How does one protein grip a surface where acidic and basic side chains crowd around small nonpolar patches? Covering the patches is favorable, but every charge taken out of water needs a partner. That is the problem posed by this site on an HTH arsR-type domain-containing protein from unclassified Chloroflexota, and our binder is a nanobody. Every structure here is computed, and every outcome is inferred from those models, with nothing measured.

The target sequence: MNGYRWLAKRMKALGHPVRLEIVEVLATEGESCVCHLEARLGLRQANISQHLSRLREAGLVTDRREGLNVYYSLADEHVPSLLAEGRRGMPRGMAPARRRTKGACPCPRCAHEARKARVTPLRIASQDGMH

The starting nanobody: QVQLQESGGGLVQPGGSLTLSCAASGYDFDYYHTGWFRQAPGKENEGVAAISGNGGRITYADSVKGRFTISRDNAKDTVYLRMNSLKPEDTAIYYCASLFAGFSPGMKPKYWGQGTQVTVSS

Folding the sequences together gives this model.
């Protein structure tokens, strides 16, 4: 079934600790450049970029260019719920490791946010969401 | 059952203050951003403020910056909008919405509350 092939590709892409952490950062913090993800995860940019490529190939993240910077975001609105359901099954003695921030990302967005006492601008879509 | 319930609206004189609350249930609150939107009669719905799932990123519309403060308490699954120095043009129905932070550029509302009326009357 093409539906199971599609689903398996997405589940396989999520089946890696680093990719799960990337998805969690994108869900809870919003779109992010690679250097922001490097700072959050404490991994090299090449490693992060490899994982982002696999997530994009599976249709789980998308990117956009703004000037010289590339920003990644979740492409599937159901992914946060999927991750949350998976975490509910976690044994009580197994705490997920929280990665520490590794200094400031130098991109224009993160540098601006650091000056504003860690308040990060969010971009609200122009689409009107009246019920 | 997903539910967003606003409260705290009312009638207030110009220059007054109100605090709106948005209580969320039935979904993974921490994984979504939350925004406040408002609609005045005969006007388009506009974004007022938004806060990221972890609370680390906040934005305001220019018209409310310096007067309104958004915050969240993830232990209570609640978002707040503290509104100071209220003006007649702030009169609107205020809605909270759960926001999905994908689909560049920006955020897409996913779940909406029923709204709470704020009236600033001189």
């Amino acid at each position: 079934m093409n539906g199971y092939r599609w689903l398996a590709k997405r589940m396989k892409a999520l089946g890696h600790p680093v990719r799960l952490e990337i998805v969690e950062v994108l869900a809870t913090e919003g779109e992010s450049c690679v250097c922001h993800l490097e700072a959050r995860l404490g991994l090299r940019q090449a490693n992060i970029s490899q994982h982002l490529s696999r997530l994009r190939e599976a249709g789980l993240v998308t990117d956009r260019r703004e000037g010289l910077n590339v920003y990644y975001s979740l492409a599937d609105e159901h992914v946060p719920s999927l991750l949350a359901e998976g975490r509910r099954g976690m044994p009580r003695g197994m705490a997920p490791a929280r990665r520490r921030t590794k200094g400031a990302c130098p991109c224009p967005r993160c540098a601006h946010e650091a000056r504003k006492a860690r308040v990060t601008p969010l971009r609200i879509a122009s689409q009107d969401g009246m019920h | 059952q997903v539910q967003l319930q606003e409260s705290g609206g009312g009638l207030v004189q110009p220059g007054g203050s109100l605090t709106l609350s948005c209580a969320a249930s039935g979904y993974d609150f921490d994984y979504y951003h939350t925004g406040w939107f408002r609609q005045a009669p005969g006007k388009e719905n506009e974004g007022v403020a938004a806060i990221s799932g972890n609370g680390g990123r906040i934005t305001y519309a220019d018209s409310v910056k310096g007067r309104f403060t958004i915050s969240r308490d993830n232990a209570k699954d609640t978002v707040y909008l503290r509104m100071n120095s209220l003006k007649p043009e702030d009169t609107a129905i205020y809605y909270c919405a759960s926001l999905f932070a994908g689909f560049s550029p920006g955020m897409k509302p996913k779940y909406w509350g029923q709204g709470t009326q704020v009236t600033v009357s001189s």

Residues are numbered sequentially along each chain, without an antibody scheme. Each trial mutates the parent sequence, meaning the best nanobody so far, in its binding loops CDR1, CDR2 and CDR3.

What happens with phenylalanine in place of Tyr32 in CDR1, plus lysine in place of Ser52 and valine in place of Ile58 in CDR2?

Result: The variant ranks lower, with no reliable placement on the target. Phenylalanine lacks the hydroxyl that bonds to the backbone of target Glu77, lysine lengthens a side chain already grazing target Thr28 and Glu29, and valine shortens one resting on target Val119. Any of these could contribute.

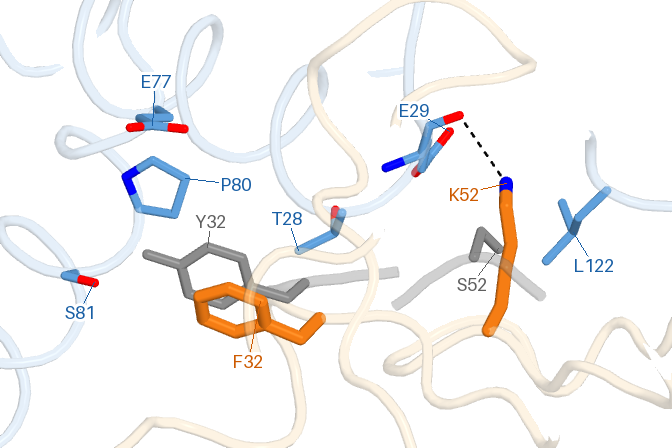
Phenylalanine in place of Tyr32 and lysine in place of Ser52, with old side chains gray, new ones orange, and target residues including Glu29 and Glu77 blue. These views use one predicted model apiece and draw its polar contacts as dashes; the description keeps to bonds found in a majority of the models.

What about leucine in place of Asn54 in CDR2, with arginine in place of Phe100 and threonine in place of Lys108 in CDR3?

Result: Binding is predicted to weaken, and the bound arrangement is uncertain. In the parent sequence, Asn54 meets target Thr28 and Glu29, while Lys108 has no steady partner. Phe100 lies against target Leu74, Asp76, Glu77 and Pro80, where a flexible, charged chain may replace a flat ring poorly.

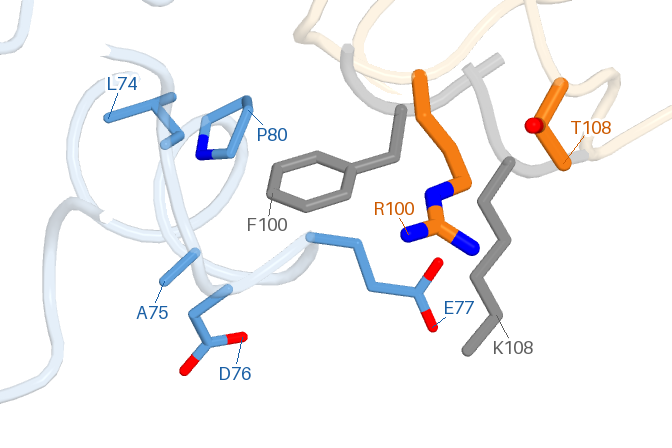
Arginine in place of Phe100 and threonine in place of Lys108, with target Leu74, Glu77 and Pro80.

How does CDR1 respond to asparagine in place of both Asp28 and Tyr31?

Result: The pair is predicted to be damaging. Asparagine cannot keep Asp28's salt bridge to target Arg88. It also offers less surface than Tyr31, which covers target Thr28, Pro80, Leu83 and Ala84 and hydrogen-bonds to Arg87. Either loss may matter, though the new contacts cannot be assigned.

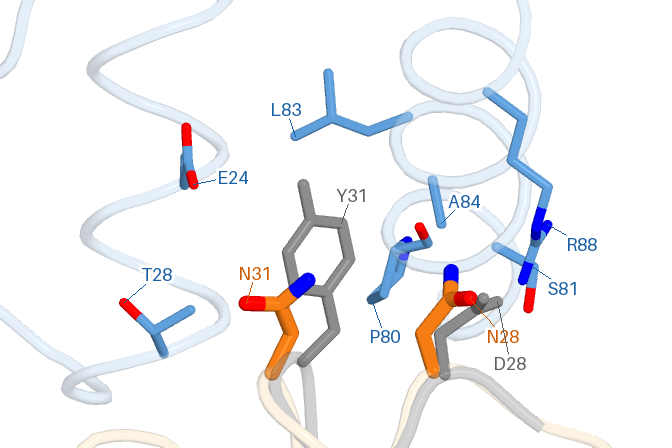
Asparagine in place of Asp28 and Tyr31, overlaid on the parent sequence's pose, with target Pro80, Ala84 and Arg88.

What if arginine in place of Phe100 comes with leucine in place of Lys110, also in CDR3?

Result: This trial comes out behind in the prediction, without a convincing complex. Lys110 only brushes target Glu77, so the likelier cause is the missing Phe100 ring, a loss shared with the second trial.

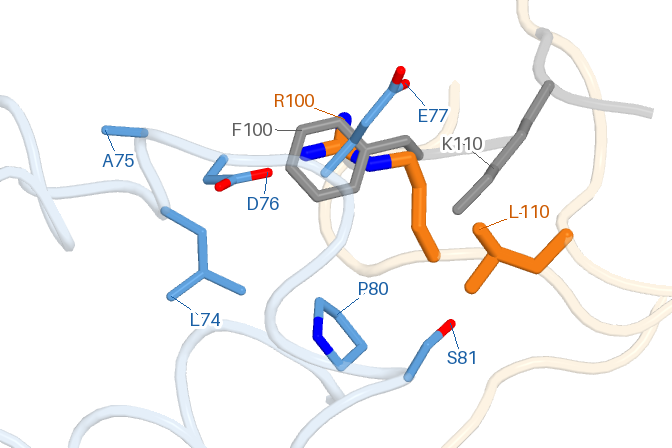
Arginine in place of Phe100 and leucine in place of Lys110, with target Leu74, Glu77 and Pro80.

What do two aromatic rings do, phenylalanine in place of Asp28 and tyrosine in place of Asn54?

Result: They are predicted to impair binding. The charge that pairs with target Arg88 disappears, and tyrosine may crowd the spot where the backbones of binder Asn54 and target Thr28 hydrogen-bond. The model is too uncertain to confirm either explanation.

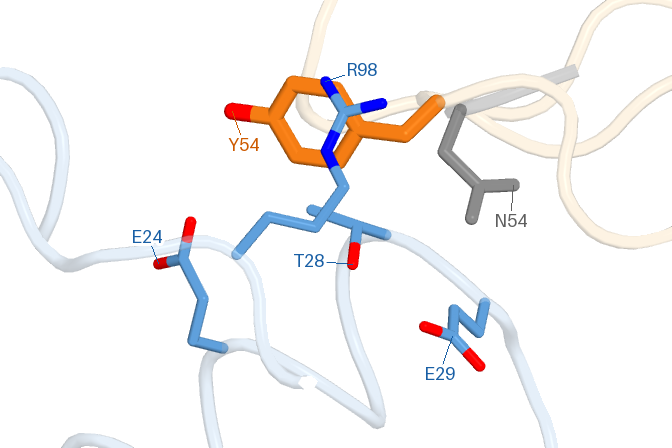
Tyrosine in place of Asn54, with target Thr28 and Glu29.

How does leucine in place of Tyr31 fare alongside asparagine in place of Pro105 in CDR3?

Result: This variant is predicted to bind more tightly and becomes the parent sequence. Leucine gives up tyrosine's hydrogen bond but nestles against target Pro80, Leu83, Ala84 and Arg87. Binder Asp30 gains a salt bridge to that arginine, while also approaching the like-charged target Glu24. Asn105 only skims target Arg123, which proline pressed against, and hydrogen bonds to target Glu77 and Glu31 vanish elsewhere. The new salt bridge may offset these losses, but neither mutation can take sole credit.

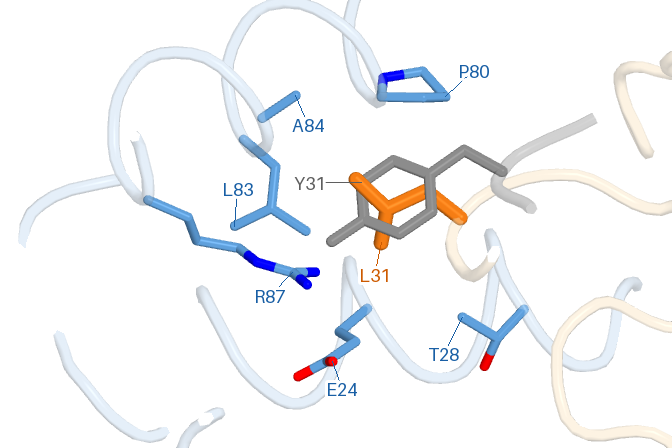
Leucine in place of Tyr31, with target Pro80, Leu83, Ala84 and Arg87.

What follows from glycine in place of Asn54 and arginine in place of Lys108?

Result: The design ranks lower, and its position on the target is unresolved. In the parent sequence, Asn54 now hydrogen-bonds to target Glu29, and Lys108 forms a salt bridge with target Glu77. Glycine removes a side chain and may loosen the loop, while arginine keeps the charge but alters its geometry.

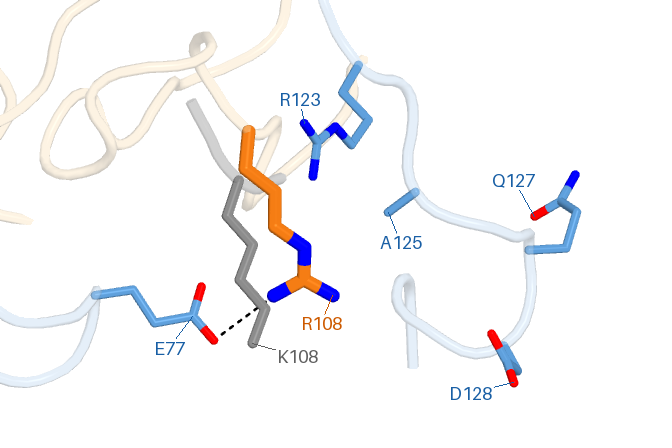
Arginine in place of Lys108, with target Glu77 and Ala125.

And isoleucine in place of Leu31, with threonine in place of Gly102 in CDR3?

Result: Predicted binding is far weaker, with no dependable pose. Isoleucine branches nearer the backbone and may fit poorly against the target helix bearing Leu83 and Ala84. Equally, threonine adds bulk where glycine just reaches target Ser73 and Leu74.

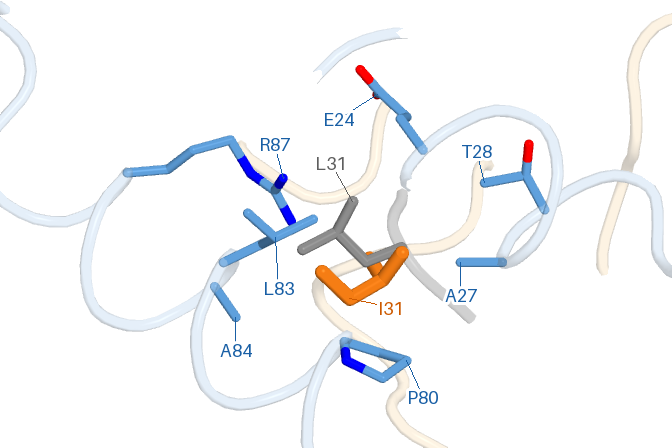
Isoleucine in place of Leu31, with target Leu83, Ala84 and Arg87.

Where do we land with tyrosine in place of Leu31, plus serine in place of Asn105 and leucine in place of Met107 in CDR3?

Result: The mutations are predicted to be tolerated, ranking about level, and the parent sequence stays. In a shifted pose, tyrosine regains its hydrogen bond to target Arg87, while binder Asp30 loses its salt bridge there. Neither CDR3 replacement holds a steady contact, so Met107's backbone bonds to target Arg123 and Ala125 are gone. Gains and losses seem to cancel.

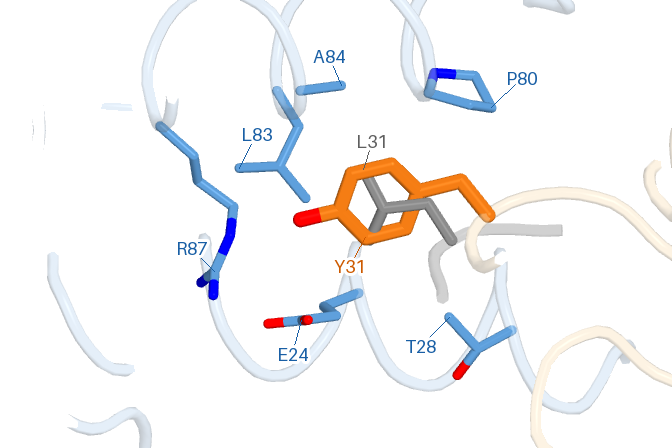
Tyrosine in place of Leu31, with target Glu24, Thr28 and Arg87.

What comes of phenylalanine in place of Tyr32, aspartate in place of CDR2's Arg57, and isoleucine in place of Asn105?

Result: The variant falls far behind in the prediction and cannot be placed reliably. Arg57 bonds to the backbone of target Glu29 and pairs with target Glu113, so reversing its charge plausibly brings repulsion. Tyr32's hydroxyl, now bonded to target Ser81, also goes, whereas Asn105 has only glancing contacts to lose.

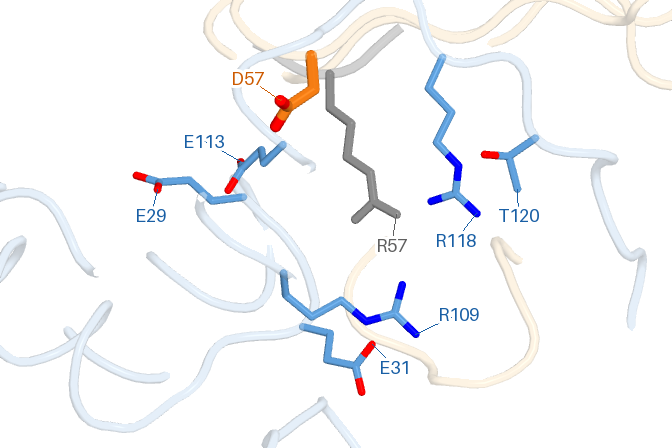
Aspartate in place of Arg57, with target Glu29, Glu31 and Glu113.

How does CDR3 take serine in place of Ala101 and tryptophan in place of Lys108?

Result: The combination is predicted to be severely damaging, and no clear pose emerges. Ala101 hardly meets target Gly30, so suspicion falls on trading Lys108's salt bridge with target Glu77 for a bulky neutral ring, although the trial does not separate the two.

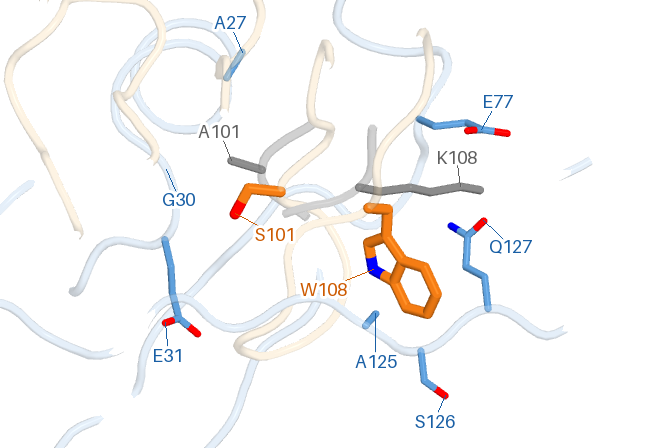
Tryptophan in place of Lys108 and serine in place of Ala101, with target Gly30 and Glu77.

What would you expect from glutamate in place of Ser52 and leucine in place of Phe100?

Result: This design is predicted to bind much more weakly, and its contacts are uncertain. Glutamate puts an acid where serine lies near target Glu29. Leucine remains nonpolar but may not cover the target's Leu74 and Pro80 as the ring does.

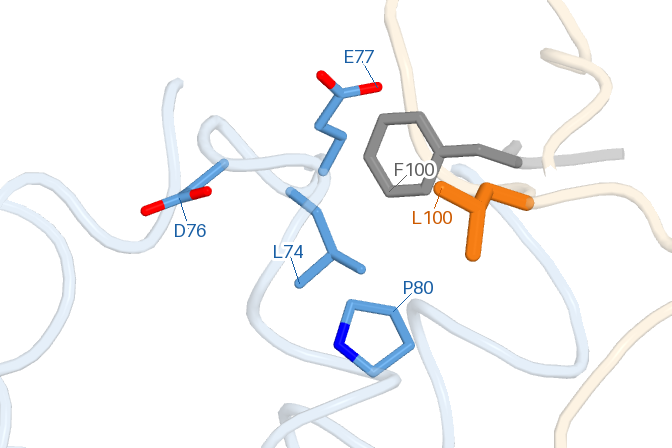
Leucine in place of Phe100, with target Leu74, Asp76, Glu77 and Pro80.

What about threonine in place of Asn54, with threonine in place of Gly106 and arginine in place of Lys110 in CDR3?

Result: The variant ranks far higher, and all three mutations enter the parent sequence. Thr54 rests on target Glu29 without asparagine's hydrogen bond, Thr106 has no steady partner where glycine grazed target Arg123, and Arg110, like lysine, merely brushes target Glu77. These contacts do not explain the gain. Elsewhere, binder Phe103 and Ser104 gain contacts with target Arg64, and Ser104's backbone bonds to target Glu31, suggesting a better-seated CDR3.

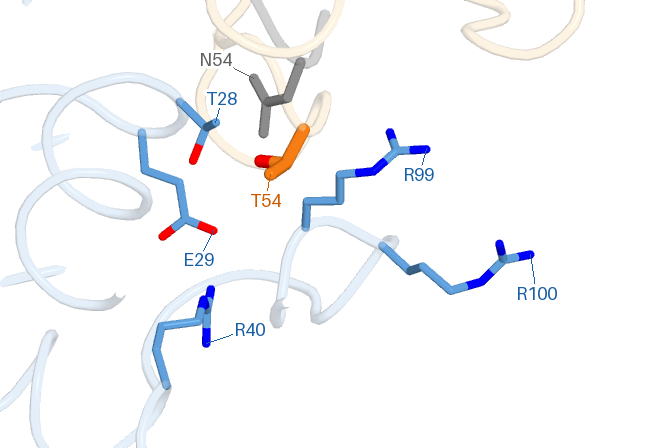
Threonine in place of Asn54, with target Thr28 and Glu29.

What happens with glycine in place of Ala50 in CDR2 and tyrosine in place of both Ser104 and Arg110 in CDR3?

Result: Together they are predicted to impair binding greatly. Tyr104 keeps the backbone bond to target Glu31 but loses serine's hydrogen bond to target Arg64. Tyr110 gains a bond to the backbone of target Glu77, and Gly50 skims target Leu122. The pose shifts, but the contacts alone do not account for so large a drop.

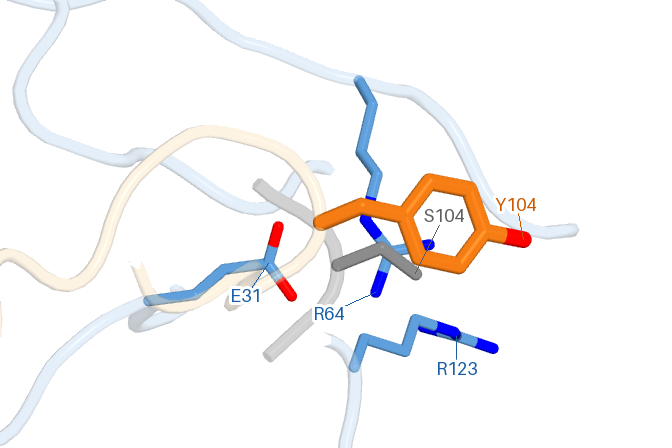
Tyrosine in place of Ser104, with target Glu31, Arg64 and Arg123.

How do serine in place of Gly56 in CDR2 and glutamine in place of Tyr111 in CDR3 fare?

Result: They come out behind in the prediction. Neither original residue steadily touches the target, and of the replacements only serine grazes it, at Glu29. The effect may be indirect, since binder Phe103 loses contact with target Thr62 and binder Ser104 loses its hydrogen bond to target Arg64.

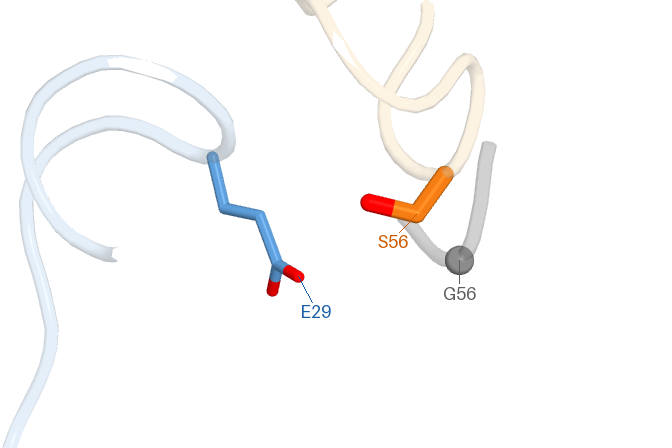
Serine in place of Gly56, with target Glu29.

What is the effect of threonine in place of Ile58 and arginine in place of Ser104?

Result: The pair is predicted to improve binding and joins the parent sequence. Binder position 58 has no steady contact before or after. Arg104 keeps the backbone bond to target Glu31 and lies against target Arg64, but gives up serine's hydrogen bond and brings positive charge near target Arg64 and Arg123. Arginines can stack despite their charge, yet the contacts offer no clear reason for the gain.

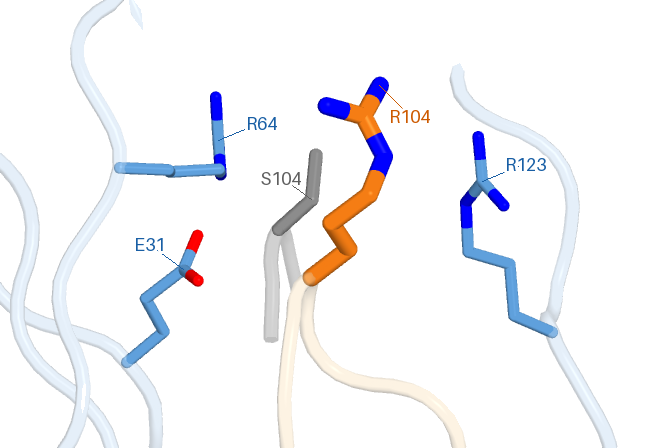
Arginine in place of Ser104, with target Glu31, Arg64 and Arg123.

What do we get from isoleucine in place of Thr59 in CDR2, with leucine in place of Phe103 and serine in place of Thr106 in CDR3?

Result: The design ranks lower. Ile59 keeps the contact with target Leu122, and Leu103 reaches target Glu31, Asp63 and Ser73 as well as phenylalanine's partners, Thr62 and Arg64. However, Thr106 now sits against target Arg123 and Ala125, which serine scarcely reaches, and binder Asn105 loses its bond to the backbone of target Glu31. These losses may outweigh leucine's wider reach.

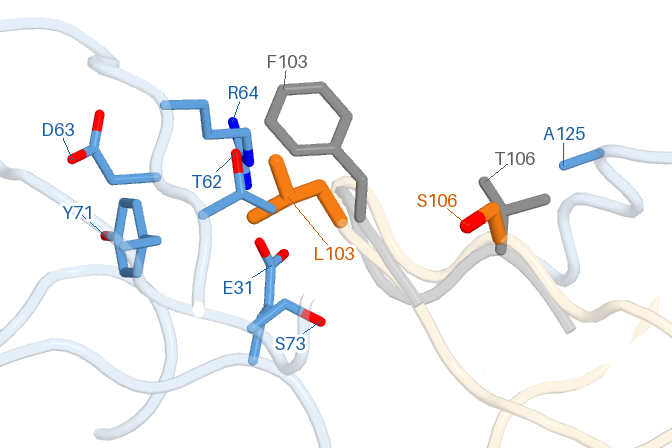
Leucine in place of Phe103 and serine in place of Thr106, with target Thr62, Arg64 and Ala125.

The best design overall comes from the sixteenth trial. It carries the new residues Leu31, Thr54, Thr58, Arg104, Asn105, Thr106 and Arg110, ranks far above the start, and has a confidently predicted interface.

Its sequence: QVQLQESGGGLVQPGGSLTLSCAASGYDFDLYHTGWFRQAPGKENEGVAAISGTGGRTTYADSVKGRFTISRDNAKDTVYLRMNSLKPEDTAIYYCASLFAGFRNTMKPRYWGQGTQVTVSS

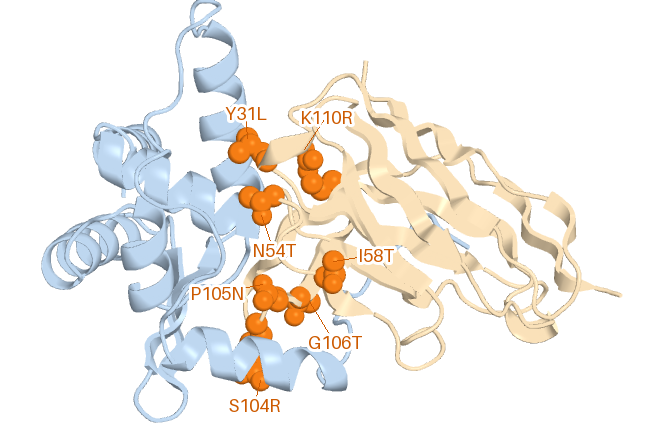
The final complex, with the target pale blue, the binder pale orange, and side chains that differ from the start as orange spheres.

So what does this target want from a binder? Every trial combines mutations, so the preferences are inferences. In CDR1, the predictions favor aspartates at 28 and 30 facing the target's Arg87 and Arg88 patch, leucine or tyrosine at 31 against target Ala84, and tyrosine at 32 on target Pro80. In CDR2, they favor threonine at 54 beside target Glu29, and arginine at 57 bonding to the target's backbone.

In CDR3, they favor the Phe100 ring over target Leu74 and Pro80, Phe103 and Arg104 against target Arg64, and Lys108 paired with target Glu77. Binder Asn105 bonds to target Glu31, while binder Thr106 and the backbone of Met107 hold target Arg123 and Ala125.

The predictions disfavor designs that lose the binder's Phe100 ring, neutralize Asp28, reverse the charge of Arg57 or replace Lys108. They also weigh against combinations with a long charged side chain at binder position 52, asparagine or isoleucine at 31, leucine, tyrosine or glycine at 54, or tyrosine at 104.